Mutating a nanobody against MORN repeat-containing protein 3

A lone tryptophan stands out in the site this nanobody covers on MORN repeat-containing protein 3, a surface built mostly from β-strands that mixes hydrophobic side chains with charged ones. All the structures and binding effects described here are computed predictions, with no bench measurement behind them.

The target sequence is: MPYVKRPPTAEPLVKLWDRKAQKYGLHHTVYSVNGDQYTGEWMDNKKHGKGKQVWKRAGIVYDGDWRCGKRDGFGTLSRMDPETKEYTRVYVGSWRNDKKEGAGSYFYSASAFYEGQWSGDERSGWGRMQYENGELYEGEWLRDKHHGEGLILLANGNRFVGTWSDGKKNGHGQLFFLDRGQLYEGFWVDDVAKCGSISDFGRETAVRPTVYPIPKVCLQDSQAVLMEAQAYFTEDEEKSAEITESVHKQYSP

The starting nanobody is: EVQLLESGGGEVQPGGSLRLSCAASGFISRVSFMSWYRQAPGKQREWVSTIDGYGLALYAESVKGRFTISRDNAKNTLYLQMSSLRAEDTAVYYCAKKRPGFGYRYLGGASWGQGTLVTVKP

Co-folded model of the target and the binder:
Amino acid sequence: MPYVKRPPTAEPLVKLWDRKAQKYGLHHTVYSVNGDQYTGEWMDNKKHGKGKQVWKRAGIVYDGDWRCGKRDGFGTLSRMDPETKEYTRVYVGSWRNDKKEGAGSYFYSASAFYEGQWSGDERSGWGRMQYENGELYEGEWLRDKHHGEGLILLANGNRFVGTWSDGKKNGHGQLFFLDRGQLYEGFWVDDVAKCGSISDFGRETAVRPTVYPIPKVCLQDSQAVLMEAQAYFTEDEEKSAEITESVHKQYSP
Amino acid sequence: EVQLLESGGGEVQPGGSLRLSCAASGFISRVSFMSWYRQAPGKQREWVSTIDGYGLALYAESVKGRFTISRDNAKNTLYLQMSSLRAEDTAVYYCAKKRPGFGYRYLGGASWGQGTLVTVKP
């Protein structure tokens, strides 16, 4: 406890020490009328610093950082499991103004979880999601949906790598059928492959290869076919410049 | 933007070995393909090898069994171990980061390094 000089006309020392204790974040349990509990630090009669909040009827506990009465900083949110009667983690990570923000992990179940960036309680930015069905997505997210560049890995090892919009495959992509020894490369619109080519890929190590290898068949101008598919969605000069730039990058370093 | 810097090139006798490295200045996700390409004088740039962050490694037929690609995700570094080198392997070798969904034979969608020269004496 730091020593403070006694004020010349000041309050009794006991009252001064009481005020200093409250100012330095006294740790004691405070009960609300509805049975909720808070144990931790305070500043200006608001939760601040380190603290543990229990919402008894909801079966939820937060343990972590607070600022101005709101969860802000690093913290763990836990929920009571009705079968075990124990609290288990639901979210571990960063918070801002009572919302998940920045880096954090969210546990949907024993086998489904998200690790990555958050914005305003939504998965947004780079993240990795393990799904109940054994699928894994890693890539960009926007407002809780797959977005931008990403990979989805199936339980059998087959995978899609490409671009996403609004949770659906949209744009260039490669679909690896490792179980059959095939590779599809093409362009997607809302999870539908619109155009592309399929070729043999790792047939010699595939679990269930196709009966015959695929004859090598190339589109006369596969880039033009992709440009036509892209043009279906927009008709502007930016799309033409993008296609031209792609062709130059293909044949010139 | 990620910057790529190749190193490890040089002169070697036929049958010799070299190890190329490519250091990246920024984040390289596991979903990105990292690749080696090469360009001999007067020839088109050609694909050599590709690897992702989940254990998939691919090789051009001309280098299969002689070259090994590897990737250290923690160090943001790509490697190419070249062995049993031949005169036809002489080229400038380029490291590339490929955007997801772009095929390895297609040169678009790549961020390129400056290259490192490998010379195999005849």

Numbering runs sequentially along each chain, with no antibody scheme, and residues numbered 126 or higher belong to the target. In the starting model, the binder's CDR1 gathers around that tryptophan, Trp126. CDR2 covers target Leu151, Leu153, Phe176 and Phe201, while CDR3 lies across Glu149, Val161 and His172. Each design is made from, and compared with, the best one so far, which I call the parent sequence.

V31W/L56Q/L58M is predicted to be very harmful. In the parent sequence, CDR1 Val31 fits against target Trp126, Glu138 and Leu151, CDR2 Leu56 rests on Phe176 and Phe201, and Leu58 also meets Phe201. The mutant cannot be placed reliably on the target. Tryptophan may be too bulky for the valine's space, and glutamine too polar for the aromatic patch, but the mutations cannot be judged separately.

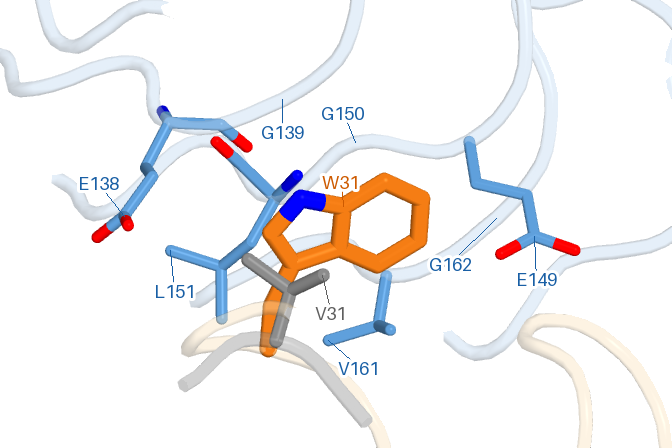
V31W overlaid on the parent pose near target Glu138, Glu149 and Leu151, with the old side chain gray, the new one orange and target residues blue. The close-ups each come from a single predicted structure, whose polar contacts are dashed; the text counts only contacts that most of the models share.

R99Y/G101L comes out far behind in the prediction. CDR3 Arg99 forms a salt bridge with target Glu149, which a neutral tyrosine cannot reproduce, and Gly101 only grazes the surface around Val161 and His172. No dependable pose emerges, so the lost charge pair and a poorly accommodated leucine are only plausible explanations.

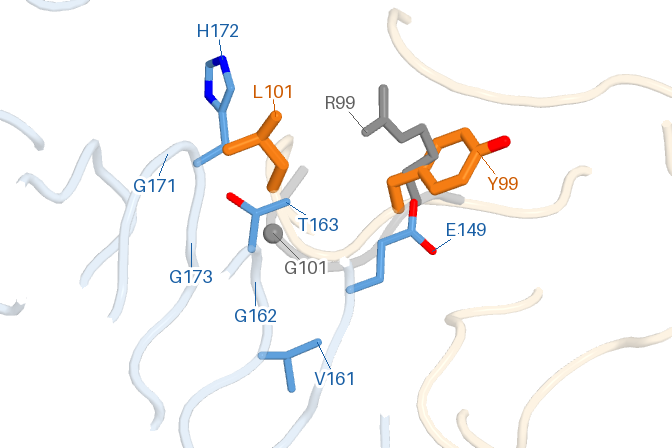
R99Y/G101L overlaid on the parent pose, with target Glu149, Val161 and His172.

With V31M/P100L/F102I, the predicted loss is large. Besides lengthening the binder's Val31, this replaces CDR3 Pro100, which lies on target Glu149, Val161 and Gly162, and Phe102, which leans on His172. All the replacements are hydrophobic, yet the binder's placement becomes uncertain, suggesting that shape matters as well as greasiness.

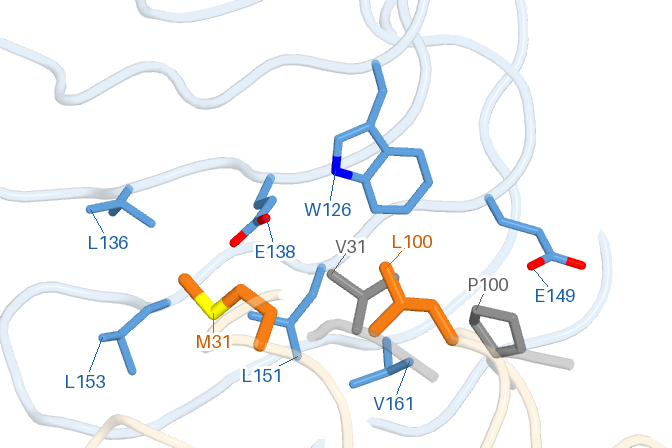
V31M and P100L beside target Trp126, Glu138, Glu149 and Val161.

L58I/P100V/G109D outperforms the start in silico and becomes the parent sequence. Binder Ile58 keeps the leucine's contact with target Phe201, and Val100 covers the same residues as the proline. CDR3 position 109 makes no lasting contact as either glycine or aspartate. Elsewhere, binder Arg30 now rests against target Glu138. The β-branched side chains may fit a little differently, but such similar contacts do not really explain the gain.

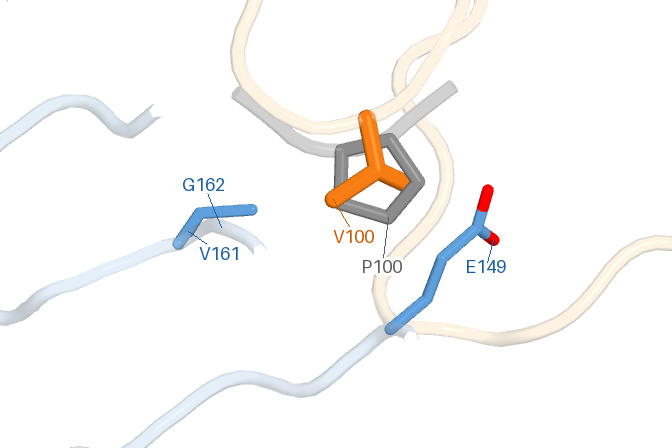
P100V against target Glu149, Val161 and Gly162.

R30N/Y54G underperforms badly in silico. CDR1 Arg30 has mixed surroundings in the parent sequence, close to the like charge of target Arg128 but salt-bridged to Glu138. CDR2 Tyr54 hydrogen-bonds to the same glutamate and lies against Leu136 and Leu151. The mutant has no trustworthy pose, and any relief from charge repulsion is probably outweighed by losing the salt bridge and the entire tyrosine side chain.

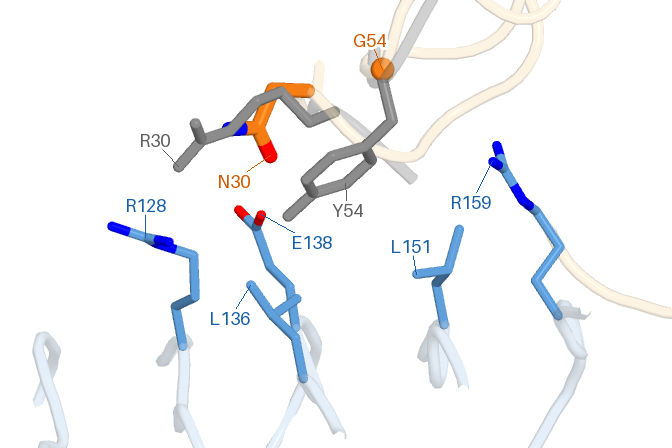
R30N/Y54G superimposed on the parent pose, near target Arg128, Leu136, Glu138 and Leu151.

S29V/F102R brings a large predicted loss. Before mutation, CDR1 Ser29 sits against target Trp126, and binder Phe102 touches His172 and Met227. Afterwards, the complex cannot be modelled with confidence. Valine might crowd the tryptophan, or a charged arginine might be a poor substitute for a packed ring.

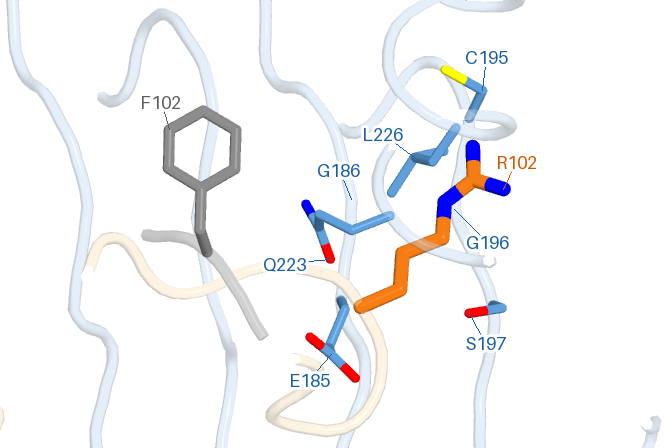
F102R overlaid on the parent pose, with target Glu185, Cys195, Gln223 and Leu226.

Y106A/D109G is predicted to be helpful, and both mutations are carried forward, returning position 109 to glycine. CDR3 Tyr106 lies against target Gln223, Ala224 and Met227 in the parent sequence, whereas alanine has no steady partner, and position 109 still has none. Binder Val31 gains target Gly150 and Tyr54 gains Leu153, while Phe33 loses Val161 and Phe102 loses His172. Perhaps releasing the tyrosine lets the binder settle better on the strands, though this exchange of contacts gives no clear answer.

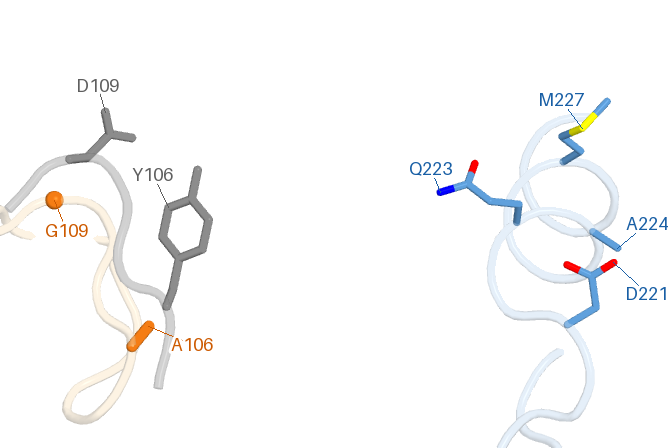
Y106A/D109G, shown with target Asp221, Gln223, Ala224 and Met227.

Y54N/G101N/Y104F falls far behind in the prediction, with no reliable placement on the target. Asparagine is probably too short and polar to replace binder Tyr54, which spans target Leu136, Leu151 and Leu153 while bonding to Glu138. The other mutations add a side chain where Gly101 brushes His172 and remove the hydroxyl from CDR3 Tyr104, which contacts Leu183 and Phe201. Either could contribute.

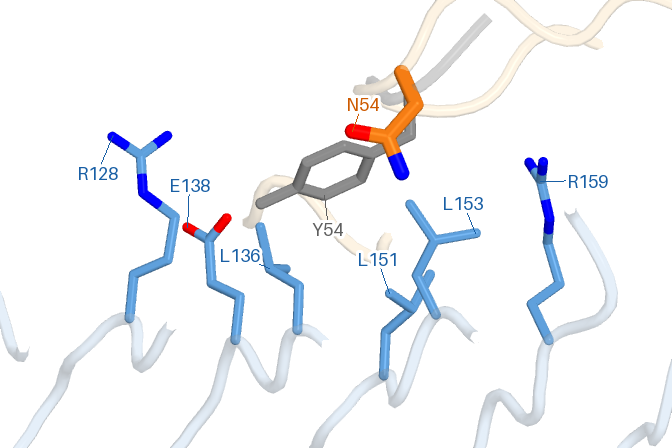
Y54N superimposed on the parent pose among target Leu136, Glu138, Leu151 and Leu153.

With G101T/G103S, the modelled interface improves, making this the new parent sequence. Both CDR3 glycines hardly touch the target beforehand. Now Thr101 makes a backbone hydrogen bond with target His172, and Ser103 hydrogen-bonds to Glu185. Binder Tyr104 also gains a backbone hydrogen bond with Gln174, and Phe33 recovers its contact with Val161. Small polar residues seem to suit this polar strip, and replacing glycines may steady the loop, although the credit belongs to the pair.

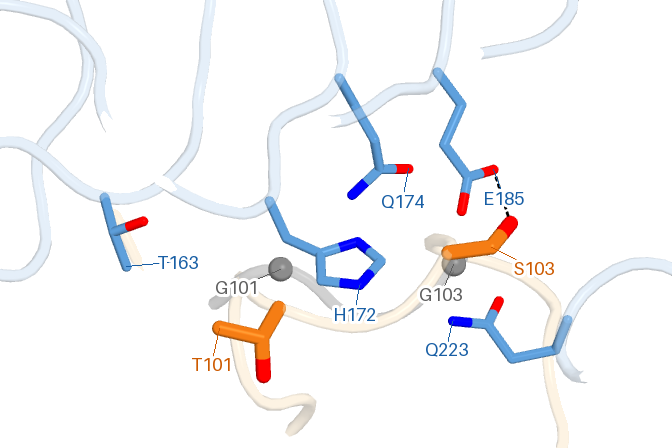
G101T/G103S beside target His172, Gln174 and Glu185.

Y54F/I58L is predicted to be harmful. Binder Phe54 stays against target Leu136, Glu138 and Leu151, but it lacks the hydroxyl that bonds to Glu138 and no longer reaches Leu153. Position 58 contacts Phe201 either way, and binder Arg30 gains packing with Glu138. The missing hydrogen bond is the likeliest cause, although the return to leucine is not tested alone.

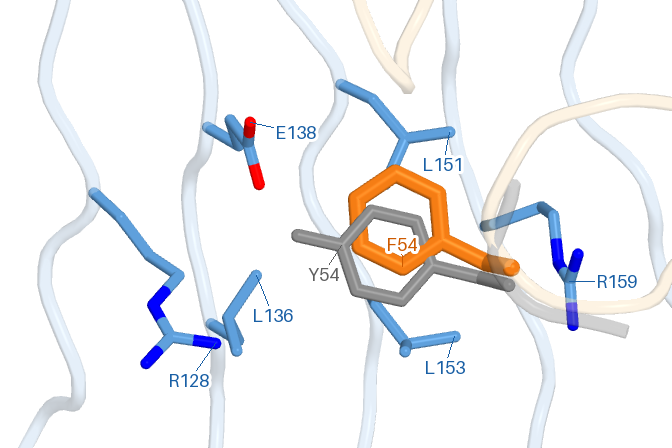
Y54F with target Leu136, Glu138, Leu151 and Leu153.

Under Y54F/V100F/T101G, the modelled interface deteriorates sharply. Binder Phe54 again lacks the bond to target Glu138, this time keeping Leu153. Phe100 retains the valine's partners and spreads onto Gly150, while binder Val31 loses Gly150, Phe33 loses Val161 and Leu56 loses Phe201. That pattern suggests the larger ring displaces other parts of the binder. Gly101 keeps the backbone bond with His172, so that bond does not strictly need threonine.

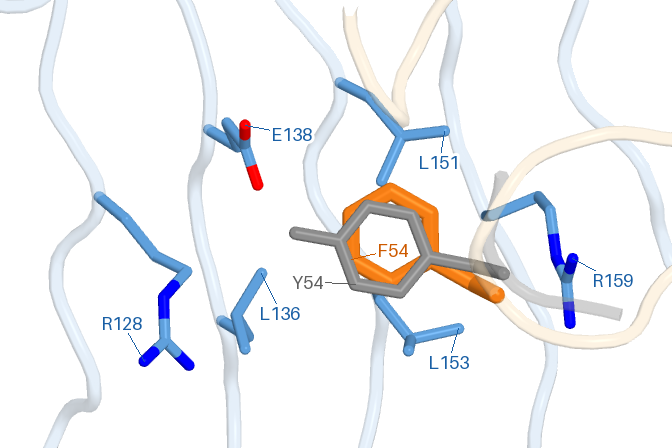
Y54F in the triple mutant, near target Arg128, Glu138, Leu151 and Leu153.

T101Y/Y104N underperforms by a wide margin in silico, and the binder shifts on the target. Tyr101 leans on target Gln174 in place of the backbone bond with His172. Asn104 holds nothing steadily, whereas Tyr104 bonds to Gln174 and covers Phe176, Leu183 and Phe201. Binder Phe102 moves onto those phenylalanines, but Ser103 loses Glu185, Val31 loses Gly150 and Val100 loses Gly162. Filling the aromatic patch with another ring apparently does not repay the rearrangement.

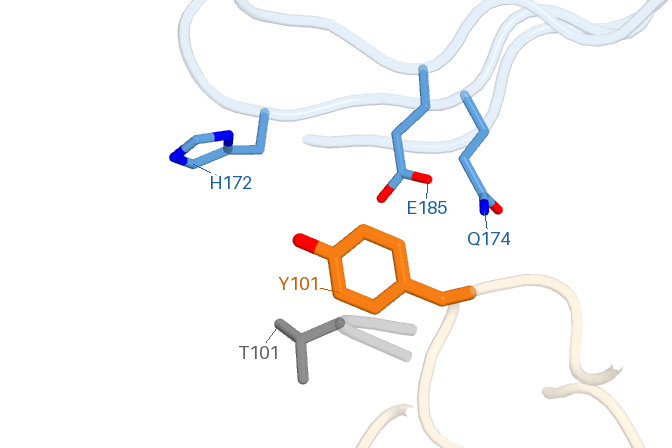
T101Y near target His172, Gln174 and Glu185, with the parent binder laid onto the new pose.

S29V/L56Y is predicted to be strongly harmful and yields no convincing pose. Binder Leu56 nestles among target Arg159, Phe176, Leu178 and Phe201, where a rigid tyrosine may not fit. This design shares S29V with an earlier heavy loss, which casts suspicion on valine beside target Trp126 without isolating it.

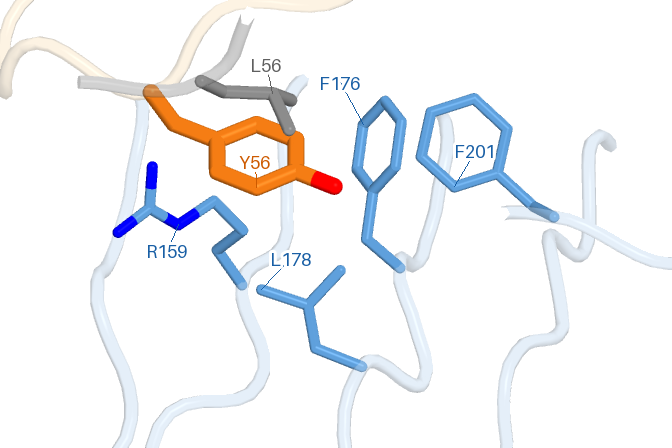
L56Y among target Arg159, Phe176, Leu178 and Phe201.

For R30N/D52K, the result is a heavy predicted loss. CDR2 Asp52 forms a salt bridge with target Arg159, so lysine would turn an attraction into a repulsion. Removing binder Arg30 from the vicinity of Arg128 does not rescue the design. With no credible pose to inspect, the charge reversal remains a likely but unproven cause.

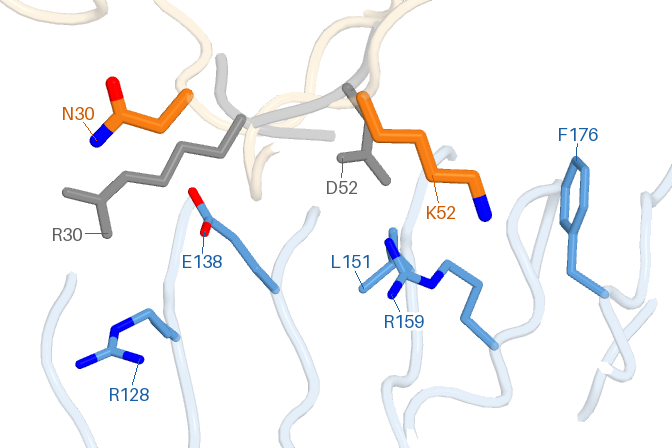
R30N/D52K overlaid on the parent pose, with target Arg128, Glu138 and Arg159.

S103N/Y104I comes out behind in the prediction. Binder Asn103 trades the serine's hydrogen bond to target Glu185 for bonds to His172 and Gln223. Ile104 makes backbone bonds with Gln174 and Glu185 and still touches Phe176, but gives up Leu183 and Phe201. Further hydrogen bonds appear along CDR3, while binder Tyr54 loses Leu153. The new polar contacts seem to be worth less than the hydrophobic coverage they replace.

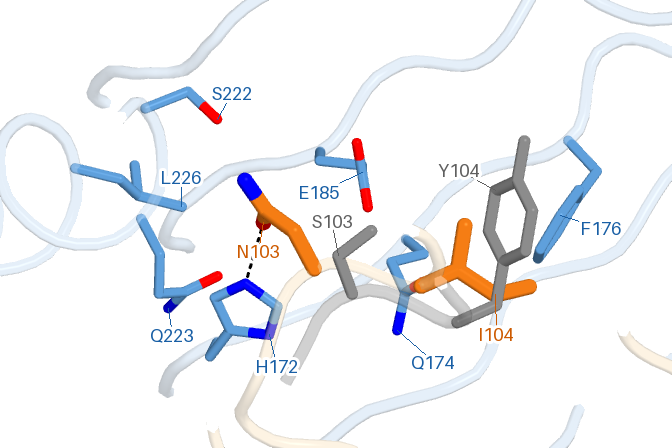
S103N/Y104I with target His172, Gln174, Phe176, Glu185 and Gln223.

Y54L/L56I/Y104D produces a large predicted loss and leaves the binding pose unresolved. Leucine at binder position 54 cannot hydrogen-bond to target Glu138, and isoleucine at 56 changes the shape presented to Phe176 and Leu178. Aspartate at 104 would bring a charge onto the hydrophobic patch around Leu183 and Phe201. Any of these could be costly.

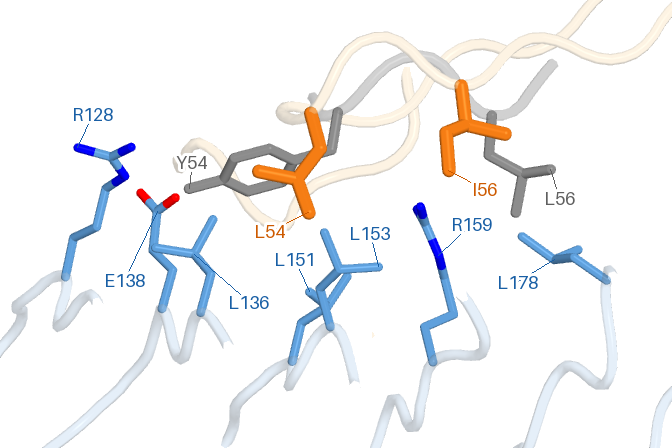
Y54L and L56I near target Glu138, Leu151, Leu153, Arg159 and Leu178.

The best design overall is the one produced by G101T/G103S. It differs from the start by L58I/P100V/G101T/G103S/Y106A, comes out far ahead of it in the prediction, and has a confidently modelled interface.

Its sequence is: EVQLLESGGGEVQPGGSLRLSCAASGFISRVSFMSWYRQAPGKQREWVSTIDGYGLAIYAESVKGRFTISRDNAKNTLYLQMSSLRAEDTAVYYCAKKRVTFSYRALGGASWGQGTLVTVKP

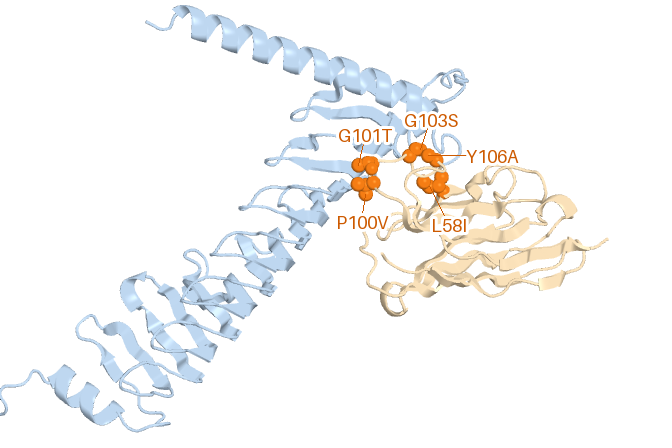
The whole final complex, with the target pale blue, the binder pale orange and side chains that differ from the start as orange spheres.

The predictions favor a binder that covers this target's hydrophobic patches with closely fitting side chains and pairs up the charges around them. That means compact Ser29 and Val31 at target Trp126, Val100 over Val161, and Phe33, Leu56 and Ile58 along the Phe176 and Phe201 surface. Tyrosine is favored at binder position 54, where it combines leucine packing with a bond to Glu138, and at 104, where it reaches Phe176, Leu183 and Phe201. Small polar residues at 101 and 103 suit a CDR3 that hydrogen-bonds along target His172, Gln174 and Glu185, largely through backbone. Binder Asp52 pairs with target Arg159 and framework Lys64 with Glu204, while position 106 needs no large side chain.

Because the mutations come in groups, the cautions are inferences. The predictions argue against extra bulk at binder positions 29, 31, 56 and 100, a large side chain at 101, a positive charge at 52, and giving up the tyrosine at either 54 or 104.